# Swapping residues in a minibinder against a putative molecular chaperone

The target is a putative molecular chaperone from Verrucomicrobiota, an inactive metal-dependent protease-like protein.

Target sequence: MPTLRQLLASRAPLLLIDSASSVIHVAVWRATGTEPVRERCEEEAGSGVFRATERALARAGFGLADVRAFAFGEGPGSVLGIRTAAAAIRTWRVVNPAPCFAFRGLEVVAAALARPELALIVDARRDSWHVARAGQELARVPSAELAALAGTLALPEGFRHWTPLPAGAERVPYDLPAALEATADAPFFRETEEPEAFLYDVPGYALWTPKVHQAPDRKS

Starting binder: MDDEDEDEKKIEKVLANFLRYLAKFYYKLAKPTTNPEEVSKIYRKILREAKDFAEDMEEEMEYF

Predicted structure:
Amino acid sequence: MPTLRQLLASRAPLLLIDSASSVIHVAVWRATGTEPVRERCEEEAGSGVFRATERALARAGFGLADVRAFAFGEGPGSVLGIRTAAAAIRTWRVVNPAPCFAFRGLEVVAAALARPELALIVDARRDSWHVARAGQELARVPSAELAALAGTLALPEGFRHWTPLPAGAERVPYDLPAALEATADAPFFRETEEPEAFLYDVPGYALWTPKVHQAPDRKS
Amino acid sequence: MDDEDEDEKKIEKVLANFLRYLAKFYYKLAKPTTNPEEVSKIYRKILREAKDFAEDMEEEMEYF
């Protein structure tokens, strides 16, 4: 799995989009060893993704045709934001088939914080939470198990919650481009043919089953 | 109830704005070209992306 440093050495200019939080993060790296052009936007995703990208590319001196690789935050987070960014990249790749690389933003931010006592949590719906720790793969736990997690719970800024927030949780920033630069040698990227939002699975359970498949449960 | 209505309106707005972007993107690509087969291929790919995105948004509404 490539690192940011490896991608910049072989595939600059790199266009990154992460819209998992309430802030749409766009960054363009022009070359290895240069500061990225960054844009952020809190507009709704159907407009904000495109406007932030257009501004970032223009300030970097590029058009979409110049992009050598796309980097895509697959979540977890706002499914609406993530799917919009994925659809935008798939649309652009119709005319510029540059490779696409996905990453999980919580893993990046947890690593960048470099605080092994922190468990970053985001509401995963269905009475569960995504959990990220420095140097560990993303996990998913039931809400009832949050209190048993070692260390301090941390809440990244800009994520929606449907269940009550645990007491004593620390607030942390979700500055994805900065977090990636702080972890430039970590192998967070996975090449993908089609960017998609991160799927919701329950660890230790069977694969997702549609409600139509469960119709026999109603016949009694 | 008000939260569910707000989420549905947000999804509809995102979908509408995305589709407007696709239309503009297509017009920029479909300007006169000497290869109508290439324009037709681009059109079909963009239409598939619009369909896939609409299906994604419909699925998201079912989770509310």

Every structure here is a prediction, and whether a swap helps, hurts or leaves binding alone is computed rather than measured.

## Step 1: F25L/Y63R

The starting binder is the first incumbent, the design to beat. Its F25, on helix 1, rests against the target's T91 and W92, while Y63, on helix 2, grazes target R125, R126 and W208.

The pair is computed to be strongly unfavorable, and no reliable pose emerges. Leucine may cover less surface than the ring, and arginine may be repelled by the target's arginines.

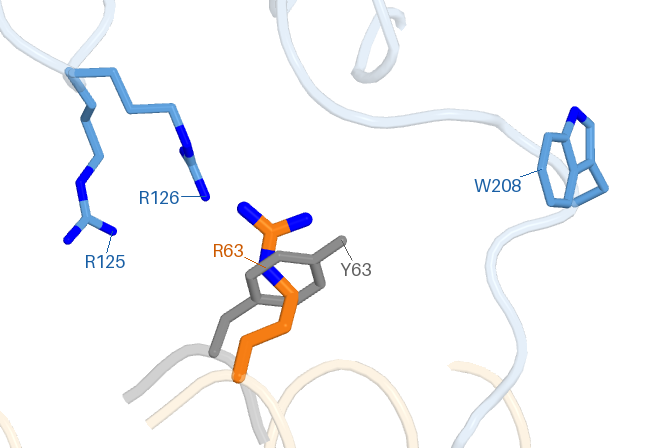
Y63R near target R125, R126 and W208, with the old side chain gray, the new one orange and target residues blue. The close-ups each come from a single predicted structure, whose polar contacts are dashed; the description keeps to bonds found in a majority of the models.

## Step 2: V14Q/Y63I

Binder V14, on helix 1, nestles among the target's E44, G46, L80 and T84. Y63 has only its light contacts.

These swaps are computed to be unfavorable, again without a trustworthy pose. A long, polar glutamine may fit poorly where valine sat.

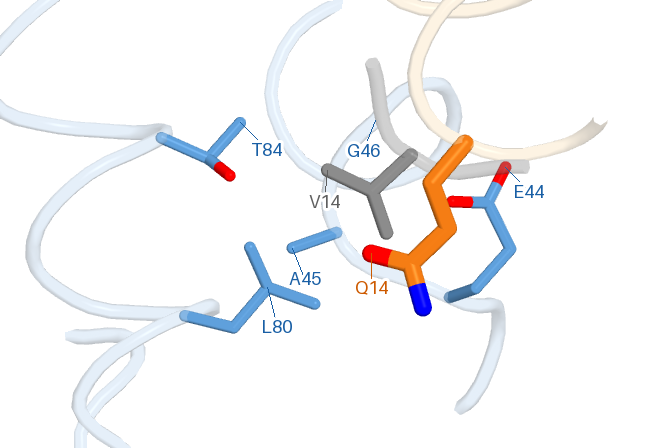
V14Q beside target E44, A45, G46, L80 and T84.

## Step 3: V14H/E49F/D56Q

Along with V14, two helix 2 residues change. E49 forms a salt bridge with target R90, and D56 has a backbone hydrogen bond with target R83.

The prediction is unfavorable and the binder's placement uncertain. Crowding at 14 or removing the charge at 49 could be responsible.

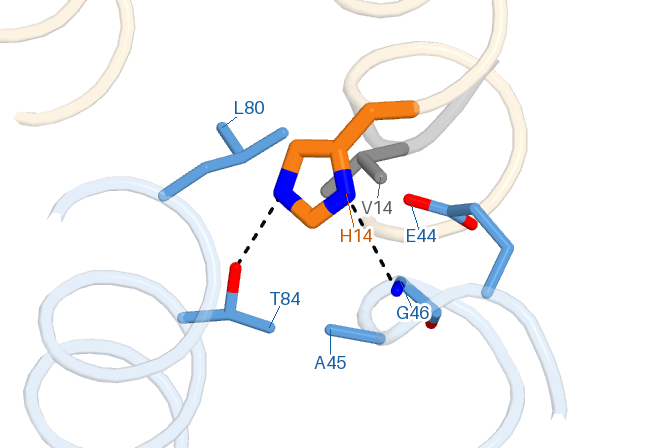
V14H among target E44, A45, G46, L80 and T84.

## Step 4: K13F/I42T/E59H

Binder K13 lies against target E44, I42 brushes target V94 and V95, and E59 pairs with target R83.

The trio is computed to be neutral, so the incumbent stays. The pose shifts, with F13 and T42 keeping similar contacts and H59 making no lasting ones. The E59 salt bridge looks dispensable.

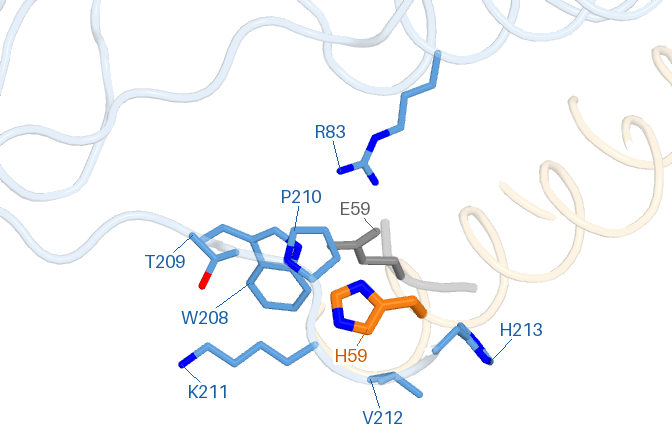
E59H with target R83 and the stretch from W208 to H213.

## Step 5: V14I/Y21I

V14 gains a carbon in its spot by target L80 and T84. Binder Y21, further along helix 1, leans on target F50 and hydrogen-bonds to target W92.

This combination is computed to be strongly unfavorable, with no dependable pose. Both new side chains are β-branched and may be awkward to fit, and isoleucine cannot make tyrosine's hydrogen bond.

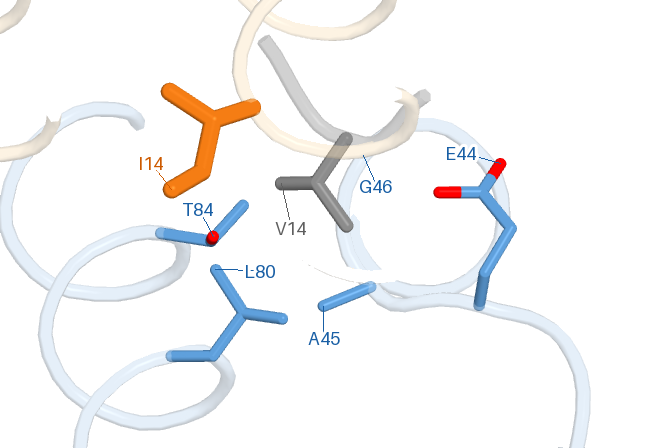
V14I, laid onto the earlier design's pose, with target E44, G46, L80 and T84.

## Step 6: V14I/F53L

Here V14I is paired with a swap at binder F53, whose ring covers target T84 and A87 from helix 2.

The result is computed to be unfavorable. In a shifted pose, I14 keeps target L80 and T84 but loses E44 and G46, while L53 meets target R83 and T84. Binder L29 leaves target V95, suggesting that a changed fit here unsettles distant packing.

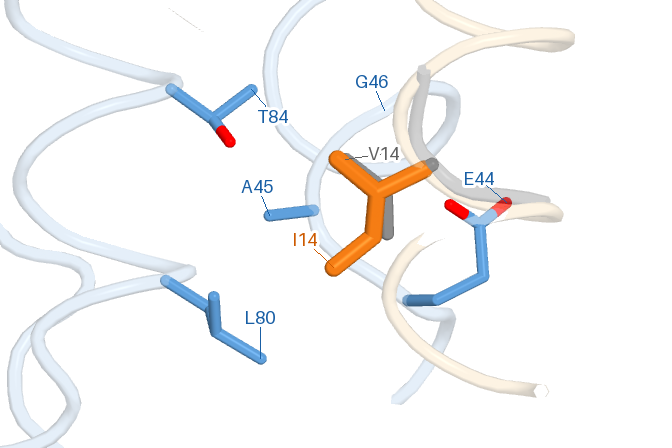
V14I near target E44, G46, L80 and T84.

## Step 7: Y21Q/D56Q

Binder Y21 contacts target F50 and W92, and D56 sits against target R83. Both become glutamine.

The pair is computed to be favorable and becomes the incumbent. Q21 lies against target S47 and F50, while Q56 stays on R83. Binder V14 gains a backbone hydrogen bond with target E44, and Y63 a hydrogen bond to target R126, though E49 loses its salt bridge. Slimmer glutamine at 21 may let the binder settle better, but neither swap is isolated.

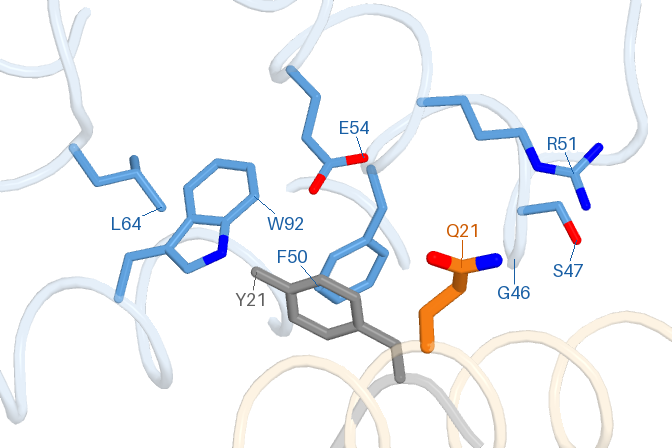
Y21Q with target S47, F50, W92 and their neighbors.

## Step 8: K13M/M57L/E58R

Binder K13 touches target E44, M57 skims target L80, and E58 has no lasting partner.

The computed effect is neutral, and the swaps are dropped. M13 still meets E44, L57 sits more firmly on L80, and R58 finds nothing. These positions seem fairly tolerant.

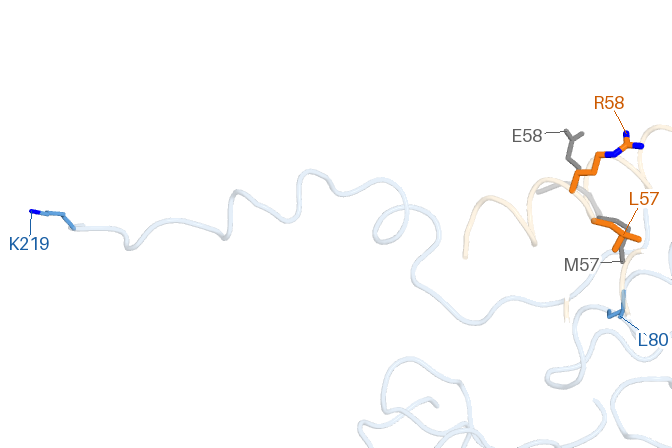
M57L and E58R with target L80 and K219.

## Step 9: N17G/L29F

On helix 1, N17 hydrogen-bonds to target E44 and contacts target G46 and S47. L29 rests on target V95.

Together they are computed to be favorable, and both carry forward. The pose shifts: G17 makes only faint contact, F29 spans target L64 and V95, and binder F25 and K41 reach target V94. The larger ring probably fills more of this hydrophobic patch, and glycine may make room for the move, outweighing the lost hydrogen bonds to E44.

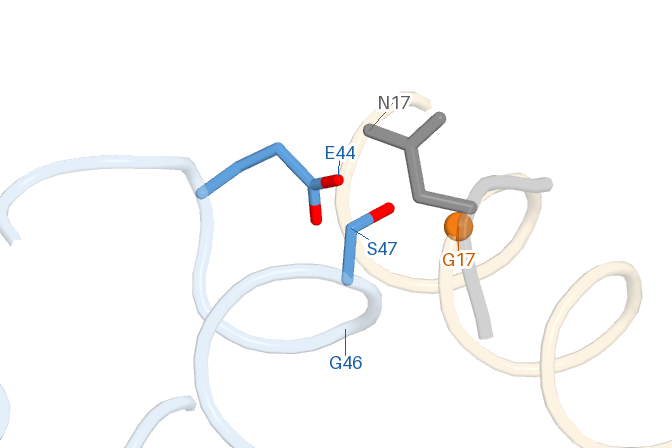
N17G opposite target E44, G46 and S47.

## Step 10: V14I/E55R

In the new incumbent, V14 only brushes target E44, A45, G46, L80 and T84. Binder E55 has no stable contact.

The change is computed to be unfavorable. R55 finds no partner, and I14 presses on L80 and T84. The binder shifts and gives up its recent contacts from F25 and K41 to target V94, so the extra bulk may be levering it away.

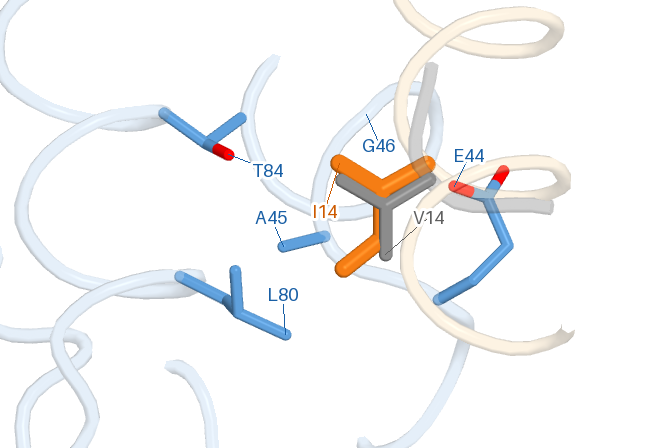
V14I facing target E44, G46, L80 and T84.

## Step 11: V14E/E60D/F64W

Besides V14, this step changes binder E60, which touches target V79 and salt-bridges to target R83, and the terminal F64, which grazes target R125 and R160.

The set is computed to be unfavorable. E14 hydrogen-bonds to the backbone of target A45 and G46, and D60 keeps its salt bridge but leaves V79 to W64. The contacts offer no clear explanation, though placing a charge between target E44 and L80 may be costly.

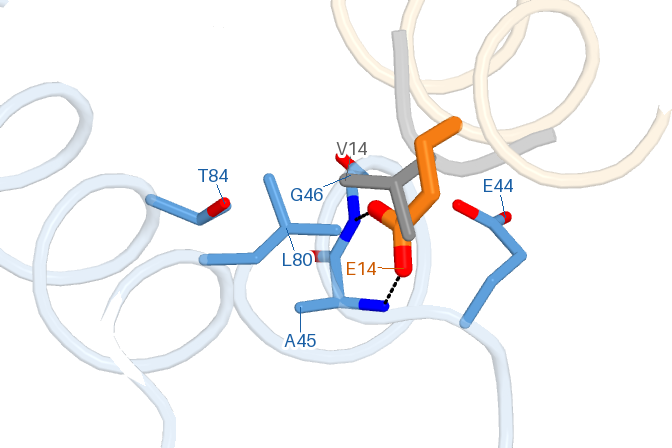
V14E with target E44, A45, G46, L80 and T84.

## Step 12: D7F/D52R/F53L

Binder D7, early in helix 1, forms a salt bridge with target R160. On helix 2, D52 has no regular partner and F53 covers target T84 and A87.

Computed to be favorable, this design takes over as incumbent. F7 settles on target L80, and L53 on target R83 and T84. R52 forms salt bridges with target E194 and E196, despite lying against the like-charged target R90. Added hydrophobic cover and charge pairing plausibly both help. F53L's success in this company also points suspicion at V14I in step 6.

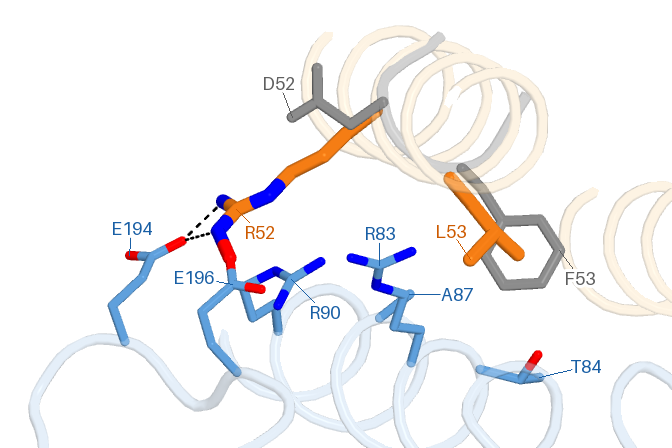
D52R and F53L with target R83, T84, A87, R90, E194 and E196.

## Step 13: K45M/Y63E

Binder K45 stretches across target R90, T91 and V94. Y63 lies on target R126 and has a backbone hydrogen bond with target R125.

These swaps are computed to be unfavorable. M45 retains only V94, and E63 hardly reaches the arginines. Lost packing seems to matter more than the promise of an opposite charge.

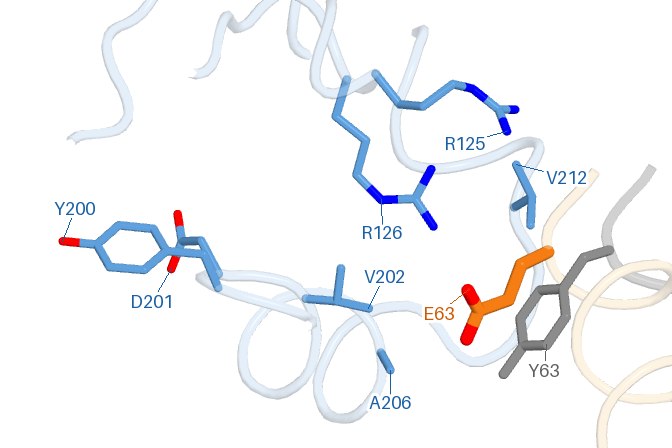
Y63E near target R125, R126 and surrounding residues.

## Step 14: K28I/F29Y/E60D

Binder K28 has no steady partner, and F29 contacts target L64 and V95. E60 touches target V79 and now pairs with both target R83 and R125.

The computed outcome is a tie, leaving the incumbent in place. I28 stays unengaged, Y29 adds a hydrogen bond to the backbone of target A65, and the shorter D60 keeps only R83. New salt bridges from binder D3 and E6 to target R160 may offset losses around target V94 and V95.

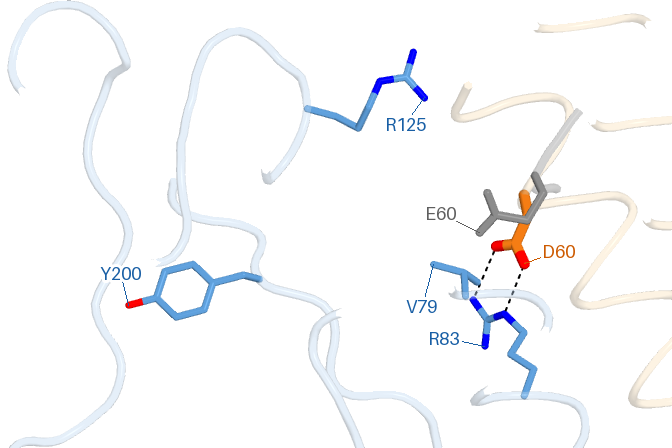
E60D with target V79, R83, R125 and Y200.

## Step 15: V14I/I42V/E60D

Binder V14 now rests on target T84 and I42 on target V95, while E60 reaches target V79, R83 and R125.

This trio is computed to be strongly unfavorable. The pose shifts, I14 moves to target L80, V42 loosens from V95, and D60 holds only R83. Since E60D was tolerated in step 14, the other swaps are likelier causes, though the effects may compound.

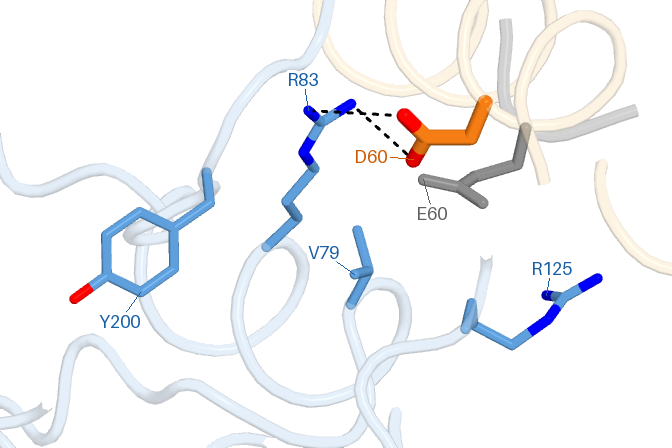
E60D beside target V79, R83, R125 and Y200.

## Step 16: K13R/V14I/Q21Y

Along helix 1, K13 touches target E44, V14 touches target T84, and Q21 lies against target S47 and F50.

The verdict is computed to be unfavorable. R13 salt-bridges to E44, I14 contacts target G46, L80 and T84, and Y21 regains its hydrogen bond to target W92. Yet binder F25 and K41 lose target V94, suggesting that bulk in mid-helix compromises packing further along.

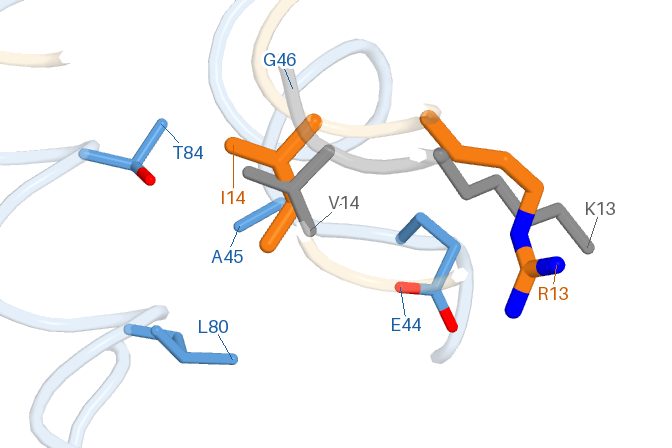
V14I and K13R with target E44, G46, L80 and T84.

## Step 17: K10Y/G17E

Binder K10 sits near the like-charged target R160, and G17 lightly touches target E44, G46 and S47.

The pair is computed to be strongly unfavorable. Y10 reaches target L80 and E17 meets S47, but the binder shifts, pulling its I11 off L80 and its F25 off target T91. Glutamate may crowd the space that glycine left and repel E44, although Y10 could share the blame.

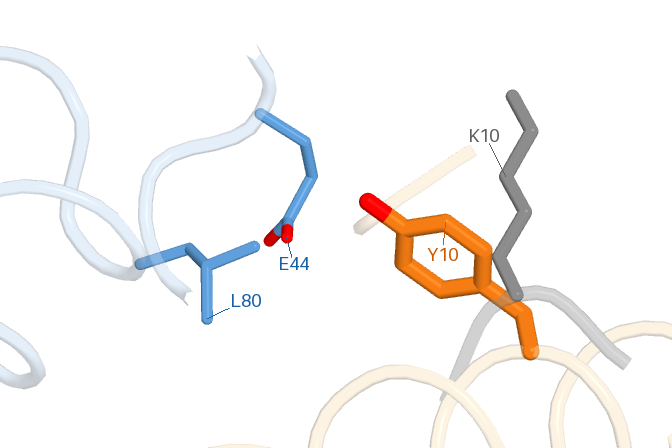
K10Y with target E44 and L80, the old binder laid onto the new pose.

## The resulting design

The best design comes from step 12 and carries D7F/N17G/Y21Q/L29F/D52R/F53L/D56Q. Its interface is confidently modelled, and it is computed to be far more favorable than the start.

Final binder: MDDEDEFEKKIEKVLAGFLRQLAKFYYKFAKPTTNPEEVSKIYRKILREAKRLAEQMEEEMEYF

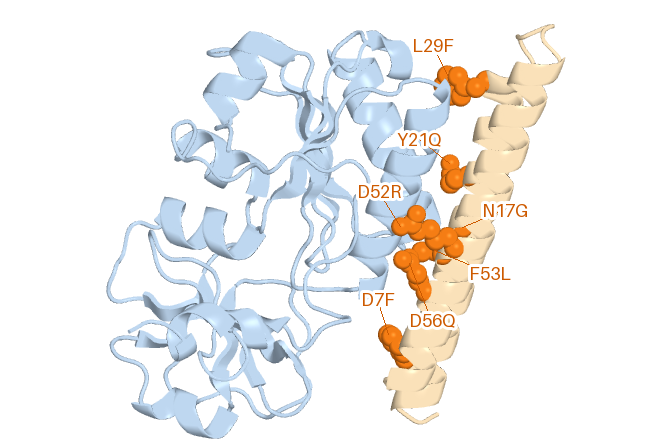
The final complex, with the target pale blue, the binder pale orange and side chains that differ from the start as orange spheres.

## What this target wants

The predictions favor a hydrophobic stripe along binder helix 1. F7 and I11 cover target L80, F18 meets target F50 and A87, and L22, F25 and an aromatic at 29 cover the patch formed by target L64, T91, W92, V94 and V95. Between them, modest side chains fare best: valine at 14, glycine at 17 and glutamine at 21.

On helix 2, they favor long side chains that combine packing with polar contacts: K45 across target R90 and V94, R52 toward target E194 and E196, and Q56 and E60 at target R83. Leucine suits position 53, beside target T84, and tyrosine suits 63, against target R126.

Avoid enlarging V14, replacing Y63 or putting glutamate at 17. Every design that did so is predicted to bind worse, although each carried other swaps too. Be wary as well of local gains that disturb the packing elsewhere, since new hydrogen bonds and salt bridges alone do not ensure better predicted binding.